# Side-chain replacements in a minibinder against a Bacteroidales outer membrane beta-barrel protein

Target, the beta-barrel protein: MKKTVFLLLMVFGCAMANAQDWNFGGDSYETKRNNFGIELGVGGTGDITVDLGIKWQTNLHENIAWDVITLKALADVENDLGKSCTGQLMTGLRLLSPDFSGMAIYANARAGYAHNFDSSNGGFAFEAGAGVNVTRHIYLGYAYNQFKLDDVKVKYHAFRVGFLF

Starting binder, 90 residues in three helices: SNEEEIEKVIQFAKNFLMELEMEAEKLMKFLEEEGDEETLEQVKKIVAKMSEKMNETIRELEAMRGGSPEKARMLMKMTIVELYMMIVAQ

The site combined the target's largely hydrophobic N-terminal helix with nearby barrel strands. All three binder helices lay against the target helix, and binder helix 3 also reached target Val134, Leu140, Gly141 and Phe159 on the barrel. All structures and binding effects described here were inferred by computation, not observed in experiments.

## Along the target's N-terminal helix

Trial 1, F16E/L27V/Q90N, was inferior to the starting design by the score. Binder Phe16 had covered target Phe12, Ala15, Met16 and Ala19, binder Leu27 had met target Leu7 and Val11, and binder Gln90 had touched target Lys2 and Val5. The variant could not be placed reliably. Putting a carboxylate against a nonpolar patch was a plausible cost, though it was not tested alone.

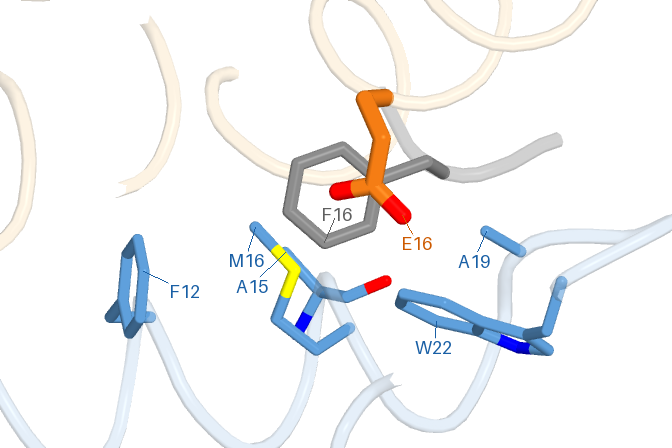
F16E beside target Phe12, Ala15, Met16 and Ala19, with the old side chain gray, the new one orange and target residues blue. Each close-up shows one of several predicted models, with close polar atoms joined by dashes; the discussion ignores those that don't recur across predictions.

Trial 2, N15S/F16E/I80Y, was far inferior to the start by the score. Binder Asn15 had only grazed target Gln20, but binder Ile80 had sat between helix and barrel, against target Phe12, Met16 and Val134. Again no dependable pose emerged. A bulky tyrosine at that junction may have compounded the effect of the glutamate.

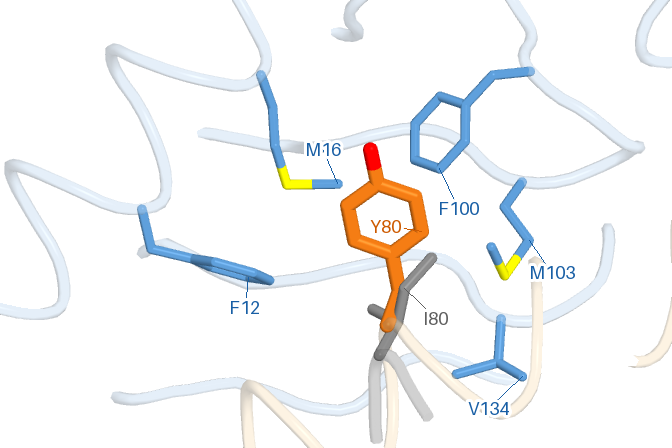
I80Y with target Phe12, Met16, Phe100, Met103 and Val134.

## Helix 3 and the barrel wall

In trial 3, F16M/Y84F/V88I scored as inferior to the start. Binder Tyr84 had rested on target Leu9, Phe12 and Leu140 and hydrogen-bonded to the target Gly141 backbone, while binder Val88 had met target Leu9 and Phe159. All three new side chains were hydrophobic, and without a trustworthy pose the cause remained unclear.

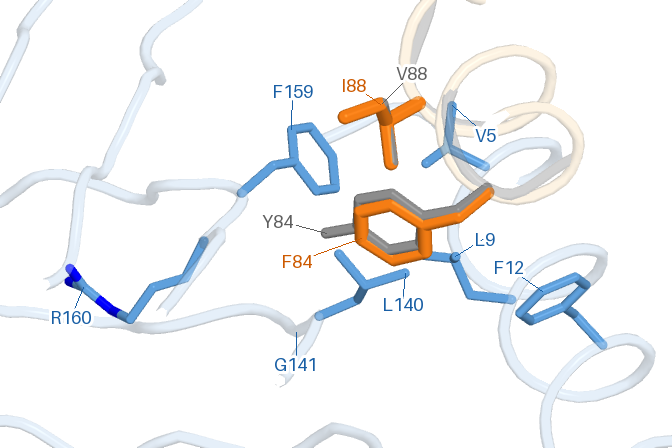
Y84F/V88I laid onto the earlier design's pose, near target Leu9, Phe12, Gly141 and Phe159.

Trial 4, F30Y/L75A/K77Q, was superior by the score and became the best design so far. Binder positions 30 and 75 made no lasting target contact before or after. Binder Lys77 had lain against target Val134 and Thr135, whereas Gln77 met target Phe24, Thr135 and Ile138, and binder Met78 gained target Phe163. A neutral amide may have suited this mostly nonpolar surface better than a charge, but the three replacements were not separated.

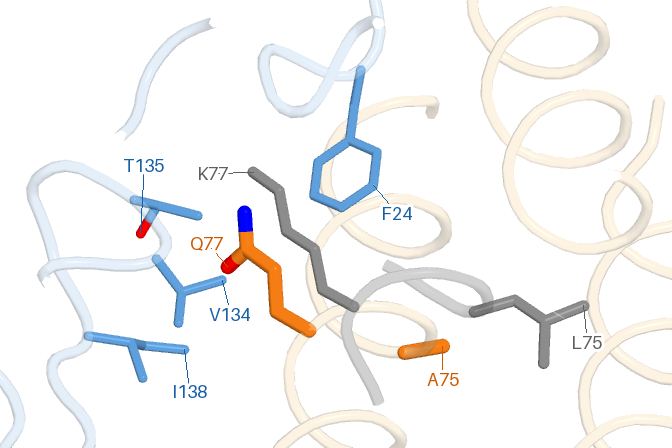
K77Q/L75A with target Phe24, Val134, Thr135 and Ile138.

Trial 5 introduced L20F/V81A/Y84W and was far inferior by the score to the best design so far. Binder Leu20 had touched target Ala15, and binder Val81 had covered target Ile138, Val161 and Phe163, one turn from binder Tyr84. No reliable pose was found. The larger rings might have crowded the interface while alanine left a gap.

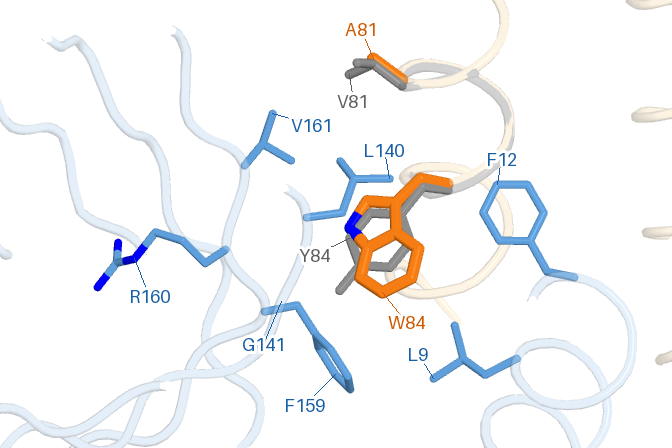
Y84W/V81A laid onto the earlier design's pose, near target Leu9, Phe12, Leu140 and Val161.

Trial 6, E19N/A24W/Y84V, also proved far inferior by the score. Binder Asn19 added hydrogen bonds to the backbone of target Ala15 and Asn18, and binder Trp24, like the alanine, only brushed target Val11. Binder Val84 kept target Phe12 but lost the tyrosine's contacts with target Leu9 and the barrel. That retreat from the strands probably contributed.

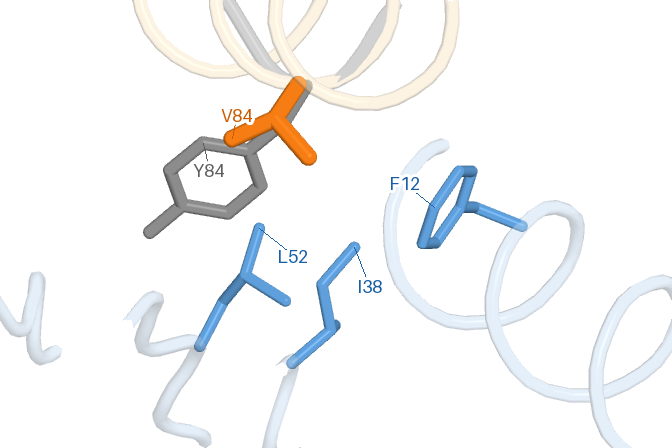
Y84V with target Phe12, Ile38 and Leu52, the old binder laid onto the new pose.

Trial 7 made Y84L alone, which was inferior by the score. Binder Leu84 stayed on target Phe12 and reached target Leu40 and Phe163, giving up target Leu9, Leu140, Phe159, Val161 and the Gly141 hydrogen bond. Binder Met50 also left target Phe12. Hydrophobicity alone was apparently not enough at position 84.

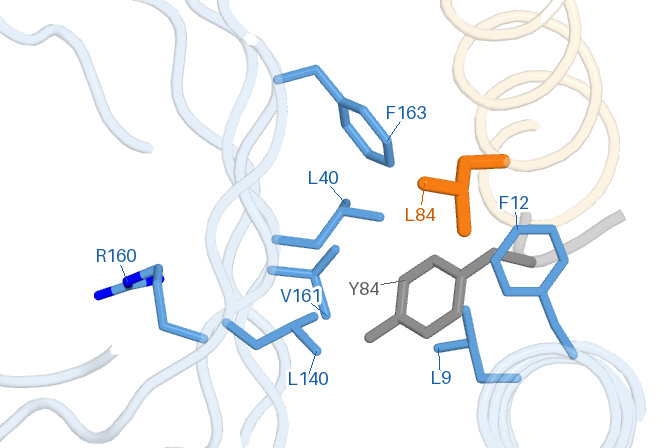
Y84L among target Leu9, Phe12, Leu40, Leu140 and Phe163.

## Helices 1 and 2 and the target loop around Ser101

In trial 8, F16L was superior by the score and was carried forward. Binder Leu16 kept target Ala15, Met16 and Ala19 but released target Phe12 and Trp22. The pose shifted: the binder's own Phe12 left target Asp21, Trp22 and Phe24 for target Met16 and Phe100, and binder Asn15 gained target Ala19. The smaller, still nonpolar side chain seemed to let helix 1 settle into a better position, despite touching less of the target itself.

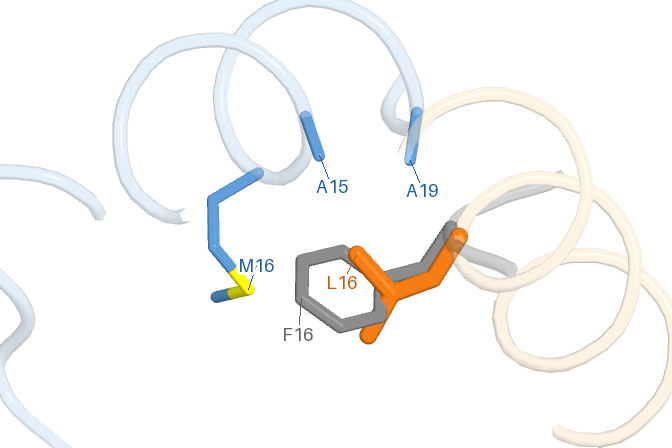
F16L with target Ala15, Met16 and Ala19, the old binder laid onto the new pose.

Trial 9, F12W, came out inferior by the score. Binder Trp12 retained target Met16 and Ala19 and hydrogen-bonded to the latter's backbone, but traded target Gln20 and Phe100 for Trp22 and Phe24. Binder Arg73 and Gln77 lost the contacts they had by then formed with target Ser101. The larger ring appeared to draw the complex back toward its earlier arrangement.

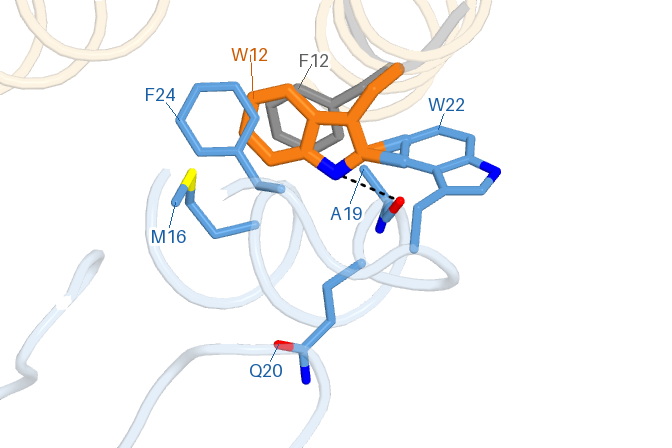
F12W with target Met16, Ala19, Trp22 and Phe24, the old binder laid onto the new pose.

Trial 10 combined V9T/Q42K/I46V and was superior by the score, so all three replacements were kept. Binder Val9 had scarcely reached target Ser101, whereas Thr9, similar in shape but bearing a hydroxyl, hydrogen-bonded to it. On helix 2, binder Lys42 lost the glutamine's hydrogen bond to target Thr4, and binder Val46 remained on target Leu8. The new bond to the loop was a plausible source of the gain, though no variant isolated it.

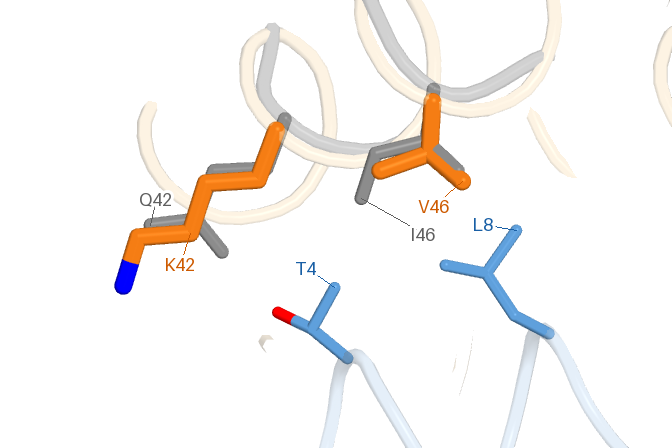
I46V/Q42K beside target Thr4 and Leu8.

## Where the loop meets the strands

Trial 11, Q77H, was far inferior by the score. Binder Gln77 had hydrogen-bonded to the backbone of target Ser101, Gly102 and Val134. His77 kept the bonds to Ser101 and Val134 but merely rested against Gly102. A flexible amide may have matched these backbone groups better than a rigid ring, although so modest a change in contacts did not fully explain so large a drop.

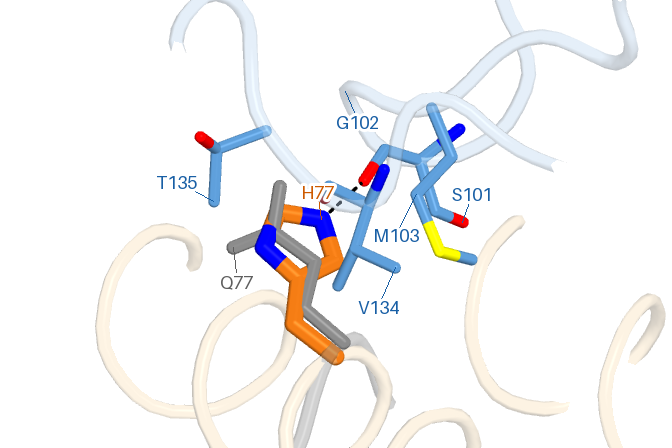
Q77H with target Ser101, Gly102, Met103 and Val134.

In trial 12, E19Q/Q77K/Y84F likewise scored as far inferior. Binder Gln19 preserved the hydrogen bond to target Asn18. Binder Lys77 touched target Gly102 and Met103 without any of the glutamine's backbone bonds, and binder Phe84 lacked the tyrosine's bonds to target Gly141 and Arg160. Binder Thr9 also lost target Ser101. Giving up polar anchors on both loop and strands was the likely cost.

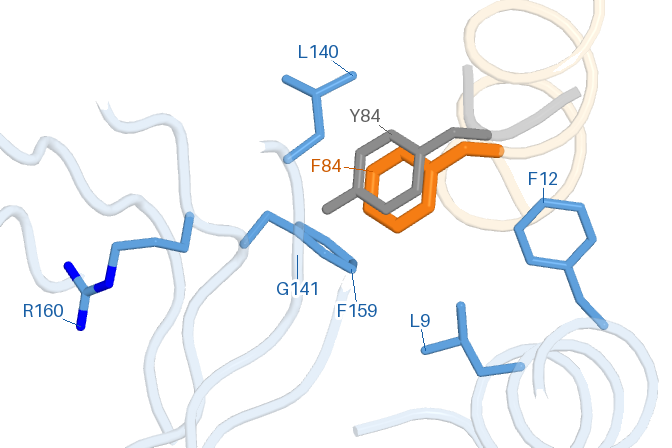
Y84F with target Leu9, Phe12, Gly141 and Arg160.

## The ends of the target helix

Trial 13, E19R/E23A/D36P, was inferior by the score. Binder Arg19 kept the glutamate's packing but not its hydrogen bond to target Asn18. Binder Ala23 reached target Val11 but no longer Cys14, and proline removed the salt bridge from binder Asp36 to target Lys3. Any of these losses could have mattered.

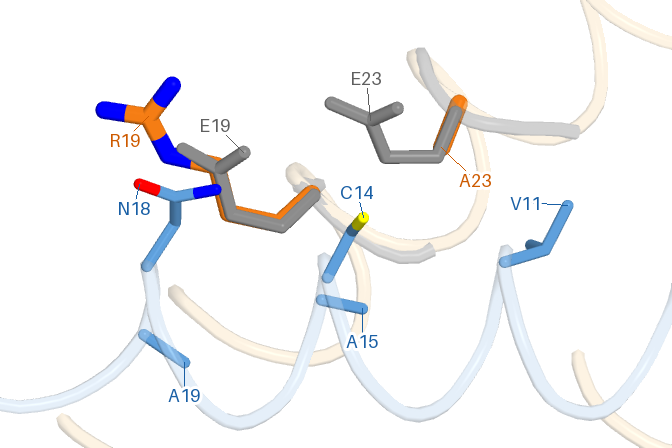
E19R/E23A along target Val11, Cys14, Ala15, Asn18 and Ala19.

Trial 14 introduced K42E/V43A/V46I, and the result was inferior by the score. Binder Glu42 formed a salt bridge with target Lys2 and a hydrogen bond to target Thr4, while binder Ile46 stayed on target Leu8. However, binder Ala43 hardly reached that leucine, and the backbone of binder Gln90 lost its bond to target Lys2. The new polar contacts apparently did not make up for these losses.

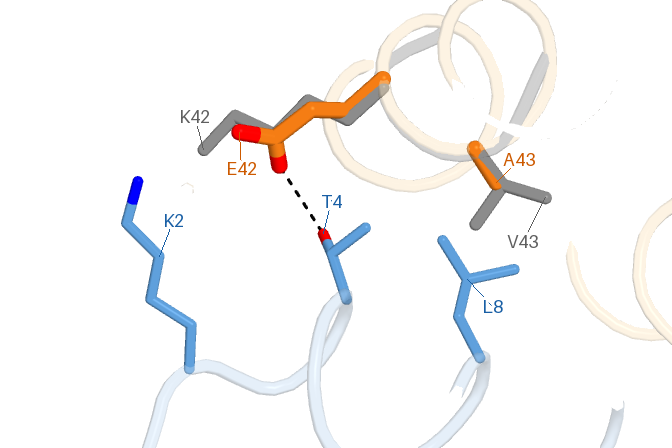
K42E/V43A near target Lys2, Thr4 and Leu8.

## Across the helix, loop and barrel

Trial 15, N15I/E19L/Q77G, was far inferior by the score. Binder Ile15 and Leu19 still lay against the target helix, but their nonpolar side chains could not hydrogen-bond to target Ala19 and Asn18. Binder Gly77 had no persistent contact, and binder Thr9 and Phe12 lost target Ser101 and Phe100, respectively. Release of the loop probably contributed, and glycine may also have loosened helix 3.

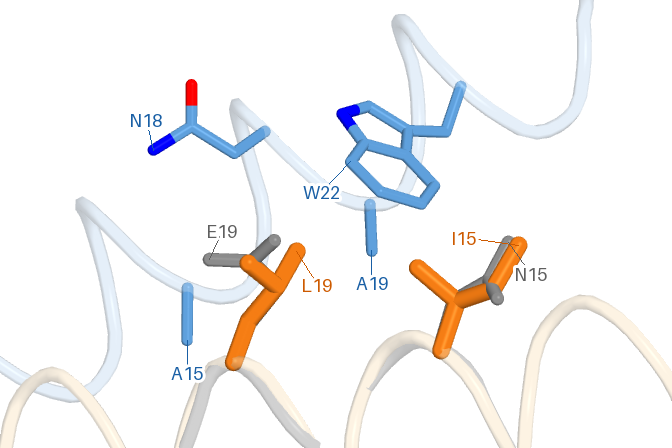
E19L/N15I with target Ala15, Asn18, Ala19 and Trp22, the old binder laid onto the new pose.

In trial 16, Q77K/Y84F/V88A proved far inferior by the score. None of the three positions retained a stable contact: gone were the backbone bonds of binder Gln77 and Tyr84 and the packing of binder Val88 against target Phe159. Binder Thr9 and Phe12 lost contacts too. Together, the replacements seemed to dislodge helix 3 from its site on the barrel.

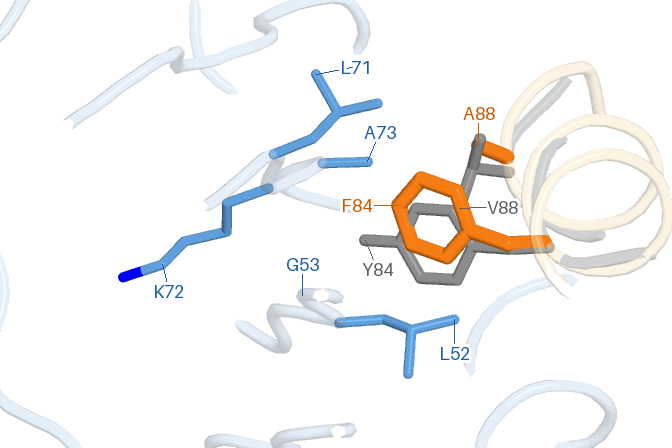
Y84F/V88A with target Leu52, Gly53, Leu71, Lys72 and Ala73, the old binder laid onto the new pose.

Trial 17, E19N/D36H/R73A, scored as inferior. Binder Asn19 bonded to the backbone of target Ala15 and Asn18, and binder Ala73 still touched target Ser101, but binder His36 did not keep the salt bridge to target Lys3. The unchanged binder Gln77 also lost its bonds to target Gly102 and Val134, suggesting that part of the cost was indirect.

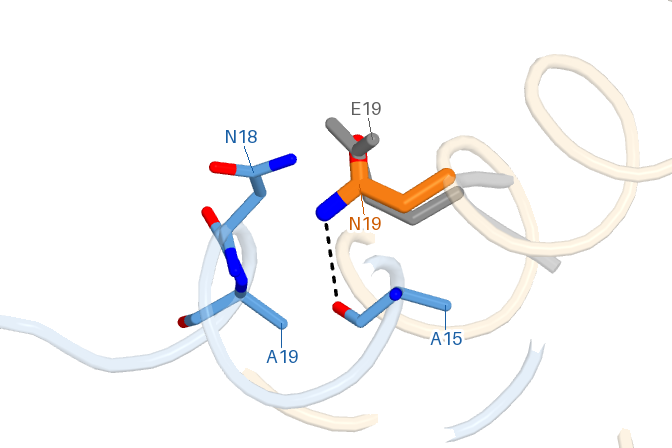
E19N beside target Ala15, Asn18 and Ala19.

Trial 18 made Y84T alone, which was about level by the score and was not carried forward. Binder Thr84 kept target Leu140 and gained target Phe159, while losing target Leu9 and the backbone bonds to target Gly141 and Arg160. Neither the ring nor those bonds therefore seemed essential in this design. Unlike valine and leucine in an earlier background, threonine stayed on target Leu140, which may have mattered more.

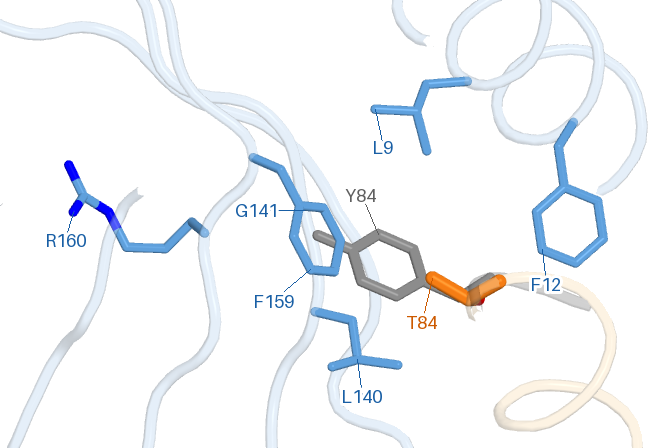
Y84T with target Leu9, Leu140, Gly141, Phe159 and Arg160.

## The whole interface

The best design overall came from trial 10. It carried V9T/F16L/F30Y/Q42K/I46V/L75A/K77Q, was far superior to the start by the score, and had a confidently predicted interface.

Final binder: SNEEEIEKTIQFAKNLLMELEMEAEKLMKYLEEEGDEETLEKVKKVVAKMSEKMNETIRELEAMRGGSPEKARMAMQMTIVELYMMIVAQ

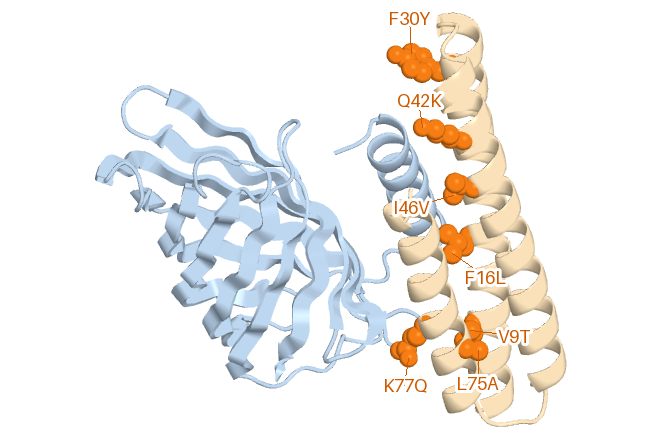
The final complex, with the target pale blue, the binder pale orange and side chains that differ from the start as orange spheres.

The predictions favored a binder that covered the target helix with nonpolar side chains while holding the neighboring loop and strands. Binder Leu27, Val43, Val46, Met50, Ile80, Leu83 and Ile87 supplied much of that cover. On helix 1, single replacements favored moderate size: leucine over phenylalanine at position 16, and phenylalanine over tryptophan at position 12.

At the target's Ser101 loop, the predictions favored neutral hydrogen-bonding side chains, most clearly binder Gln77 and more tentatively Thr9. On the strands, they favored keeping binder Val81 and Val88, with a residue at position 84 that stayed against target Leu140, as tyrosine and threonine did. Binder Asn15, Glu19 and Asp36 provided polar contacts at the ends of the target helix, though none was tested alone.

The predictions argued directly against histidine at binder position 77 and leucine at 84. From combined replacements only, they also disfavored glutamate at 16, lysine or glycine at 77, tyrosine at 80, phenylalanine, tryptophan or valine at 84, and trimming the interface valines to alanine.